# Designing a nanobody against an RNA polymerase subunit

The target is a DNA-directed RNA polymerase subunit from Bilateria, or possibly one domain of it: MRQALVEPTVYGFVIAVTTIDNIGAGVIQPGRGFVLYPVKYKAIVFRPFKGEVVDAVVTQVNKVGLFTEIGPMSCFISRHSIPSEMEFDPNSNPPCYKTMDEDIVIQQDDEIRLKIVGTRVDKNDIFAIGSLMDDYLGLVS

The starting nanobody, numbered sequentially along its chain: QVQLVESGGGLVQPGRSLRLSCAASGYSRMIIGQAWYRQAPGKQRELVASIVIEDEKDYADSVKGRFTISRDNGKNTVYLQMNSLKPEDTAVYYCNVWPHDYWGQGTQVTVSS

The two are predicted to dock like this:
């Protein structure tokens, strides 16, 4: 069941298949070397909604914002959705957003708490758009 | 397999224009952002222009007002219109897609009399 985990669908990312309700008759695919089985199943899916507060891992930091992952889902936080007290420092290694007194530093591999303000869907993929603009948002540890 | 192919570079005189193109193919996940970088000999690669989400654009200070990034969403192609070229714009120009870490071969831009 490797391919059923962490793959996007129109319903979100399948985390686990809990019940297989039906396996239909196989359809031989002449000339392709495989058989197609229709499957009916129940699954636990991950699909965050607008307004949810979630924890994410920062994967990339640059001038335009923070790229993060909420489990299997990508989430982008525009620099305009990062509090103005935090400035981008391109010269640090790795690059970061930090407060002027350097009490708070957000960089790659940090865990942050973000609010989902939107999602974008194209074909069979989803990404979220997040914000750090509330008092309880930002670096978790 | 993701492929990025840059084109449109060349040798031009100062004050002239070039239009770079980058065609992206072979990826299955959504691209959040697209960017143009450049690297002159002996220097580090620098971000020149970017476009994220639908239309949030950003530019390096050295190219503001002269360069314009745009894209064709239907073809996953990003463009860099470079006007009023200067000798200091001489570099290999690379496109990149975010958050992925894929690079093309680059296209040489040389601005010289």
């Amino acid at each position: 069941m490797r391919q059923a985990l962490v793959e996007p669908t129109v319903y979100g990312f399948v985390i686990a298949v809990t019940t297989i309700d039906n396996i239909g008759a196989g359809v031989i695919q002449p000339g392709r070397g495989f058989v197609l089985y229709p499957v009916k199943y129940k699954a636990i899916v991950f699909r965050p909604f607008k307004g949810e507060v979630v924890d994410a891992v920062v994967t990339q930091v640059n001038k335009v914002g923070l790229f993060t992952e909420i489990g299997p889902m990508s989430c982008f936080i525009s620099r305009h959705s990062i509090p103005s007290e935090m400035e981008f420092d391109p010269n640090s290694n790795p690059p970061c957003y930090k407060t002027m007194d350097e009490d708070i530093v957000i960089q790659q591999d940090d865990e942050i708490r973000l609010k989902i303000v939107g999602t974008r869907v194209d074909k069979n993929d989803i990404f979220a758009i997040g914000s750090l603009m509330d008092d309880y948002l930002g670096l978790v540890s | 397999q993701v492929q990025l192919v840059e084109s449109g570079g060349g040798l031009v005189q100062p004050g002239r224009s070039l239009r770079l193109s980058c065609a992206a193919s072979g990826y299955s996940r959504m691209i959040i952002g697209q960017a143009w970088y450049r690297q002159a000999p002996g220097k580090q690669r620098e971000l020149v222009a970017s476009i994220v989400i639908e239309d949030e654009k950003d530019y390096a200070d050295s190219v503001k007002g002269r360069f314009t990034i745009s894209r064709d969403n239907g073809k996953n192609t990003v463009y860099l219109q470079m006007n009023s070229l200067k000798p200091e714009d001489t570099a290999v120009y690379y496109c990149n897609v975010w958050p992925h870490d894929y690079w093309g071969q680059g296209t040489q831009v040389t601005v010289s009399s």

All structures and binding effects described here are predicted by computer rather than measured at the bench.

1. What happens with Met30Ala in the nanobody's CDR1 loop and His100Lys in CDR3? The pair is predicted to strengthen binding. Ala30 gives up methionine's reach to the target's Arg120 and Val121, but still rests against Asp122, Asp125 and Phe127 and keeps the backbone hydrogen bond to Asp125. Where His100 had no stable partner, the positive Lys100 forms a salt bridge with the target's Glu69. The nanobody's Asp101 also picks up a hydrogen bond to the target's Gln60. Either swap could be responsible, and both carry forward in the template, the best design so far.

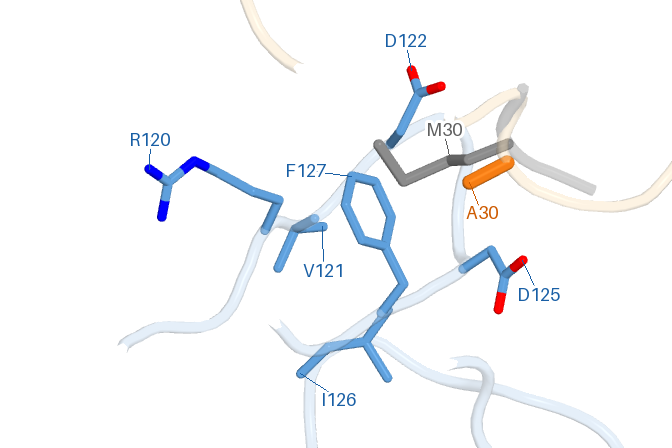
Met30Ala beside the target's Asp122, Asp125 and Phe127, with the old side chain gray, the new one orange and target residues blue. These views use one predicted model apiece and draw its polar contacts as dashes; the discussion ignores those that don't recur across predictions.

2. How do Arg29Gln and Ile32Leu, both in CDR1, fare? Predicted binding is weaker. Arg29 lay against the target's Phe13, hydrogen-bonded to the Pro72 backbone and paired its charge with Asp125, which neutral glutamine only grazes. Ile32 nestled among the target's Phe67, Phe76 and Phe127, whereas leucine keeps only Phe127. Leucine is similarly greasy but branches farther from the backbone, so shape may matter here. The template stays.

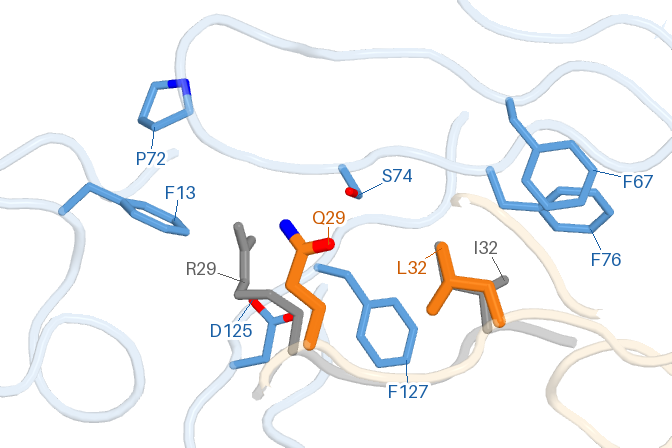
Arg29Gln and Ile32Leu with the target's Phe13, Phe67, Phe76, Asp125 and Phe127.

3. What about Pro99Phe and Asp101Ser in CDR3? This is a large predicted loss, and the model cannot place the candidate reliably. Pro99 only brushed the target's Phe67 and Ser74, while Asp101 hydrogen-bonded to Gln60. Trading proline's rigid ring for a bulky aromatic may reshape the loop, and serine may be too short to reach Gln60, but there is no dependable structure to check either idea against.

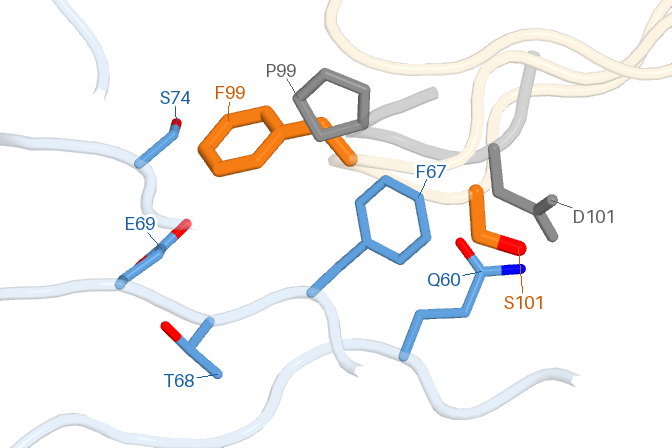
Pro99Phe and Asp101Ser near the target's Gln60, Phe67 and Ser74.

4. What does CDR1 make of Arg29Asp with Ile31Phe? The combination is expected to hurt. Reversing the charge at position 29 replaces the salt bridge to the target's Asp125 with neighboring negative charges, which probably repel. Ile31 skimmed the target's Asp122 and Phe127, and the larger phenylalanine skims only Asp122, so its bulk buys no extra packing.

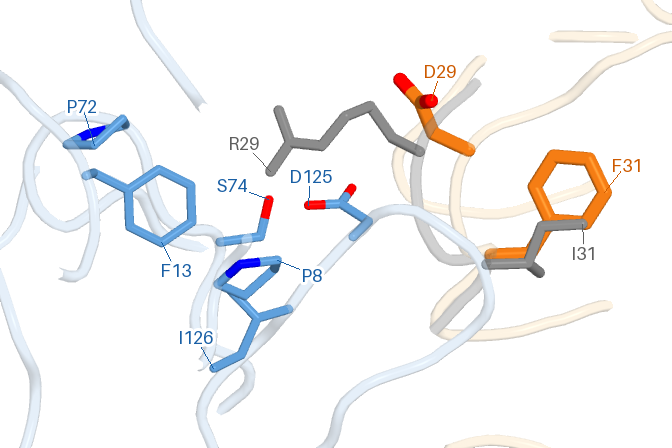
Arg29Asp and Ile31Phe near the target's Phe13, Pro72 and Asp125.

5. Where do Trp98Gln and Asp101Asn in CDR3 lead? Predicted binding weakens sharply. Tryptophan's broad ring covered the target's Asn62, Val64 and Phe67. The smaller, polar glutamine keeps Phe67 and gains a hydrogen bond to Gln60, but leaves Asn62 and Val64. Asn101 preserves aspartate's hydrogen bond to Gln60, with less packing. The reduced coverage may be costly on this template.

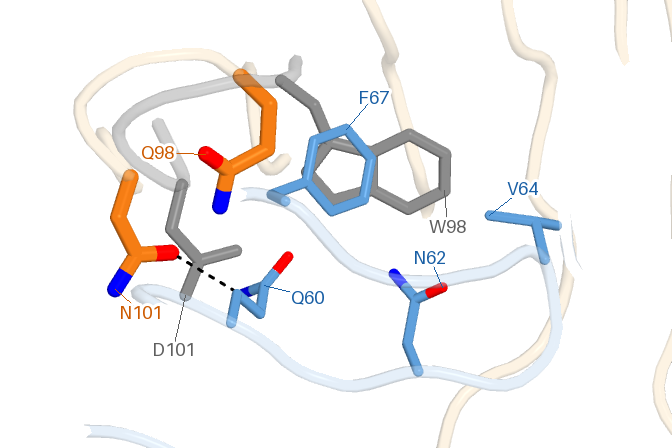
Trp98Gln and Asp101Asn with the target's Gln60, Asn62, Val64 and Phe67.

6. What if Ile32Leu in CDR1 is paired with Asp101Arg in CDR3? By the model, this candidate is less likely to bind. Leu32 reaches the target's Phe67 and Phe127 but, as in candidate 2, misses Phe76. The long, positive Arg101 loses aspartate's hydrogen bond to the target's Gln60, and the bridge from Lys100 to the target's Glu69 also goes. The repeated loss of Phe76 suggests that isoleucine fits better, although leucine is never tested alone.

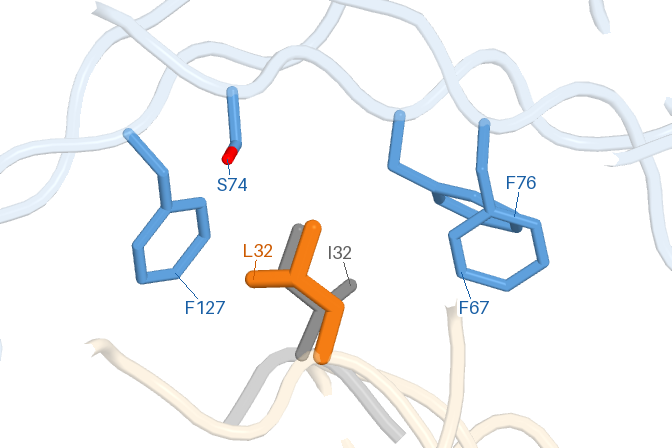
Ile32Leu among the target's Phe67, Phe76 and Phe127.

7. How does the interface respond to Ile32Glu in CDR1 and Ser50Glu in CDR2? The swaps are predicted to weaken binding greatly, and no trustworthy complex emerges. Ile32 sat among the target's phenylalanines, and Ser50 lay just within reach of its Val64. Shielding a charge from water costs energy unless a partner compensates, so glutamate is probably ill suited to these oily surroundings.

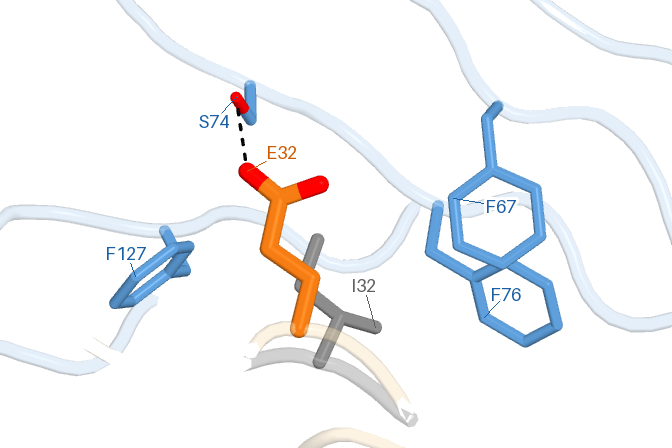
Ile32Glu with the target's Phe67, Ser74, Phe76 and Phe127.

8. What comes of Arg29Ile in CDR1 and Lys100Asn in CDR3? The result is a steep predicted loss, with the nanobody's position left uncertain. Arg29 paired with the target's Asp125 and Lys100 with its Glu69, and neither replacement can form a salt bridge. Removing both positive charges at once may be the problem, though this does not show that either is needed individually.

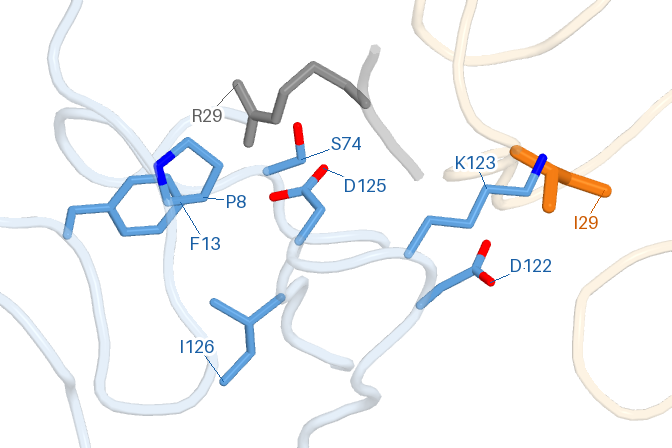
Arg29Ile, overlaid on the template's pose, near the target's Phe13 and Asp125.

9. How about Ala30Ile in CDR1 with Trp98Gln in CDR3? This is expected to hurt badly. Ile30 keeps alanine's neighbors and adds the target's Ile126, but the backbone hydrogen bond to Asp125 disappears, perhaps because branching close to the backbone shifts the loop. Gln98 again exchanges tryptophan's packing on the target's Asn62 and Val64 for a hydrogen bond to Gln60. The nanobody's Ile53 also slips off the target's Phe76, so several explanations are possible.

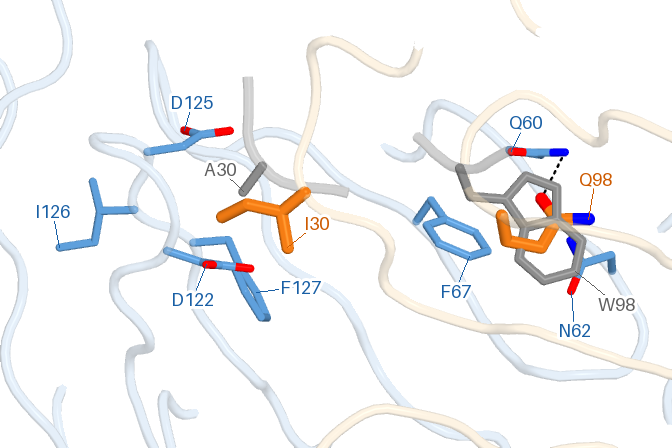
Ala30Ile and Trp98Gln with the target's Gln60, Asn62, Phe67, Asp125 and Ile126.

10. What do Val52Leu and Ile53Tyr do in CDR2? They bring a predicted gain. Leu52 rests on the target's Phe76, as valine did. Tyr53 keeps isoleucine's contacts with Phe76 and Ile129 and extends to Arg120 and Phe127, a setting that suits an aromatic ring with a polar tip. Nearby, the nanobody's Glu56 gains a hydrogen bond to the target's His80, and Asp58 a salt bridge to its Lys63. The improvement comes even though Lys100 and Asp101 lose their partners. Tyrosine's wider reach is a plausible cause, but the swaps arrive together, and both join the template.

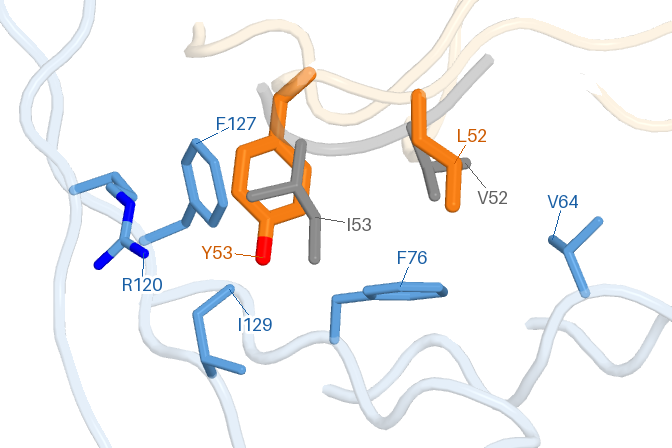
Val52Leu and Ile53Tyr with the target's Phe76, Arg120, Phe127 and Ile129.

11. What follows from Ser50Arg and Tyr53His in CDR2? The model finds this candidate far less likely to bind and settles on no convincing arrangement. Histidine is smaller and more polar than tyrosine, and may cover the target's patch around Phe76 and Phe127 poorly. Arginine brings bulk and charge to where little Ser50 approached the target's Val64. Together with candidate 7, this hints that position 50 dislikes large, charged residues, although each case includes another suspect.

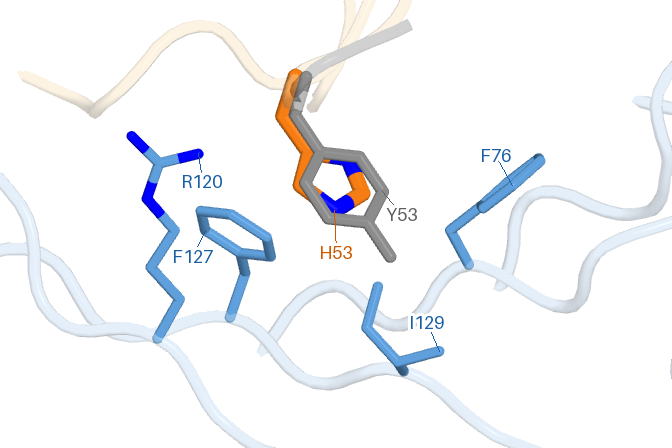
Tyr53His beside the target's Phe76, Arg120, Phe127 and Ile129.

12. How do the CDR3 swaps Trp98Gln and Asp101Asn behave on the current template? Predicted binding is essentially unchanged. Here Trp98 already hydrogen-bonds to the target's Gln60, and glutamine keeps that bond and the Phe67 contact while leaving Asn62 and Val64. Asn101 bonds to Gln60, where Asp101 had no lasting contact. The framework's Tyr37 and Leu47 now meet the target's Asn62, which may compensate. The same pair was a large predicted loss in candidate 5, so its effect depends on the surrounding design. The template is retained.

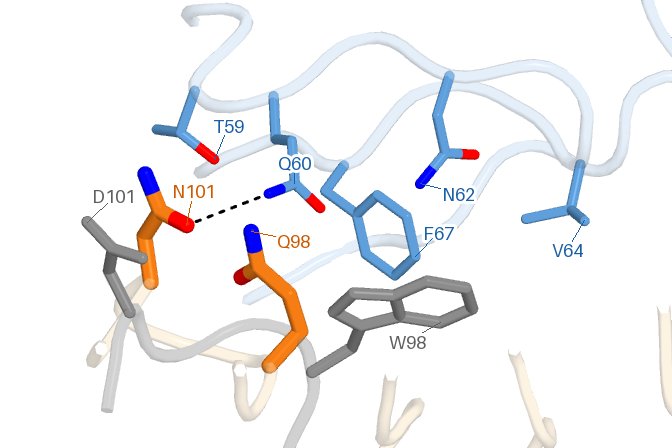
Trp98Gln and Asp101Asn by the target's Gln60, Asn62, Val64 and Phe67.

13. And Glu56Ser in CDR2 with Trp98Gln in CDR3? The predicted effect is about neutral. The shorter serine drops glutamate's hydrogen bond to the target's His80, and Gln98 again covers less than tryptophan. Meanwhile Lys100 and Asp101 regain the target's Glu69 and Gln60, possibly offsetting those losses. Neither Glu56 nor Trp98 looks indispensable on this template, but neither swap is adopted.

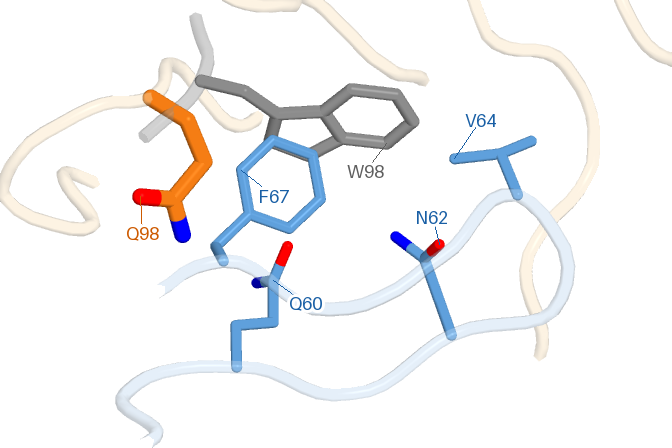
Trp98Gln facing the target's Gln60, Asn62, Val64 and Phe67.

14. What is the effect of Arg29Gln in CDR1 with Tyr59Lys in CDR2? Predicted binding holds roughly steady, and the template stands. Gln29 gives up the salt bridge to the target's Asp125, while Lys100 recovers its bridge to Glu69. Position 59 hydrogen-bonds to the target's Lys63 through its backbone, which lysine does just as tyrosine did. Arg29 therefore seems replaceable here, perhaps because this template has already lost its Phe13 and Pro72 contacts.

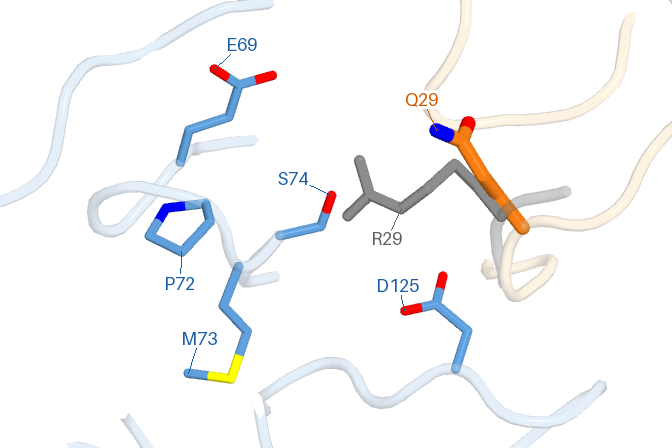
Arg29Gln near the target's Glu69, Pro72 and Asp125.

15. How do Ile32Phe in CDR1 and Tyr53Phe in CDR2 perform? They are predicted to weaken binding substantially. Phe32 keeps isoleucine's aromatic neighbors and adds the target's Ser74 and Cys75. Phe53, lacking tyrosine's hydroxyl, keeps Arg120, Phe127 and Ile129 but loses Phe76, and the nanobody's Ile31 loses its backbone hydrogen bond to the target's Asp122. A ring at position 32 may crowd the shared patch, though the contacts do not fully explain so large a drop.

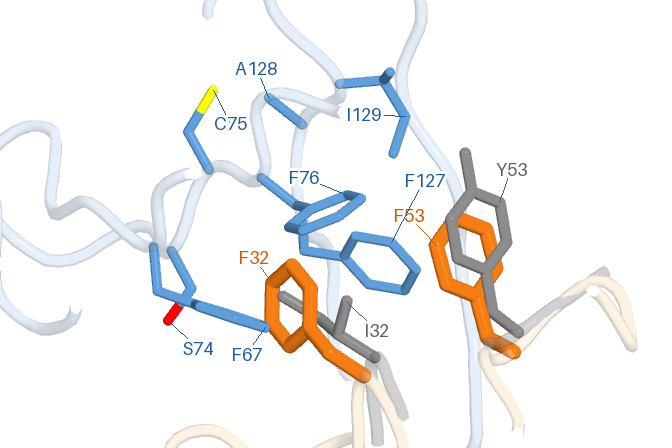
Ile32Phe and Tyr53Phe with the target's Phe67, Cys75, Phe76, Phe127 and Ile129.

The best design overall is candidate 10, which carries Met30Ala, Val52Leu, Ile53Tyr and His100Lys. Its modelled interface is confident, and its predicted binding is much stronger than the starting nanobody's.

Its sequence: QVQLVESGGGLVQPGRSLRLSCAASGYSRAIIGQAWYRQAPGKQRELVASILYEDEKDYADSVKGRFTISRDNGKNTVYLQMNSLKPEDTAVYYCNVWPKDYWGQGTQVTVSS

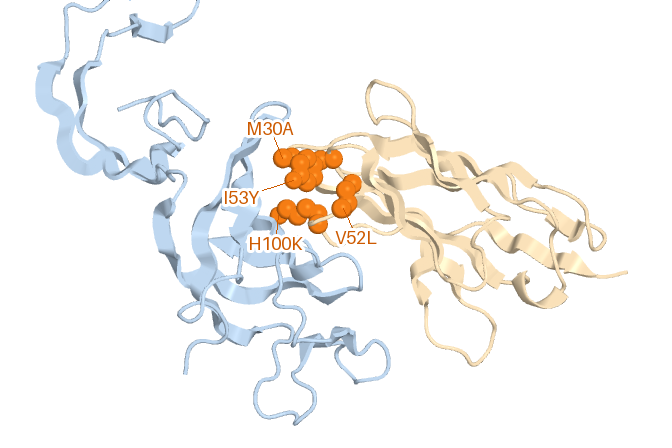
The whole final complex, with the target pale blue, the nanobody pale orange and side chains that differ from the start as orange spheres.

The predictions favor a binder that fits the target's hydrophobic strand surface at Phe67, Phe76, Phe127 and Ile129. That means compact, branched isoleucine at nanobody position 32, an aliphatic residue such as leucine at 52, and tyrosine at 53, reaching toward the target's Arg120. Trp98 and Pro99 complete the cover of Phe67, although glutamine can serve at 98 once Leu52 and Tyr53 are present.

Around this core, the favored design has a small Ala30 and backbone hydrogen bonds from positions 30, 31 and 59 to the target's Asp125, Asp122 and Lys63. It also matches charges, with Arg29, Glu54 and Asp58 facing the target's Asp125, Arg120 and Lys63. Positions 29, 56 and 59 allow some variation.

Since every swap comes paired with another, the warnings are inferences. The predictions argue against charge or extra bulk at positions 32 and 50, a negative residue at 29, isoleucine at 30, phenylalanine at 99, and changes that pull position 32 or 53 away from the target's Phe76.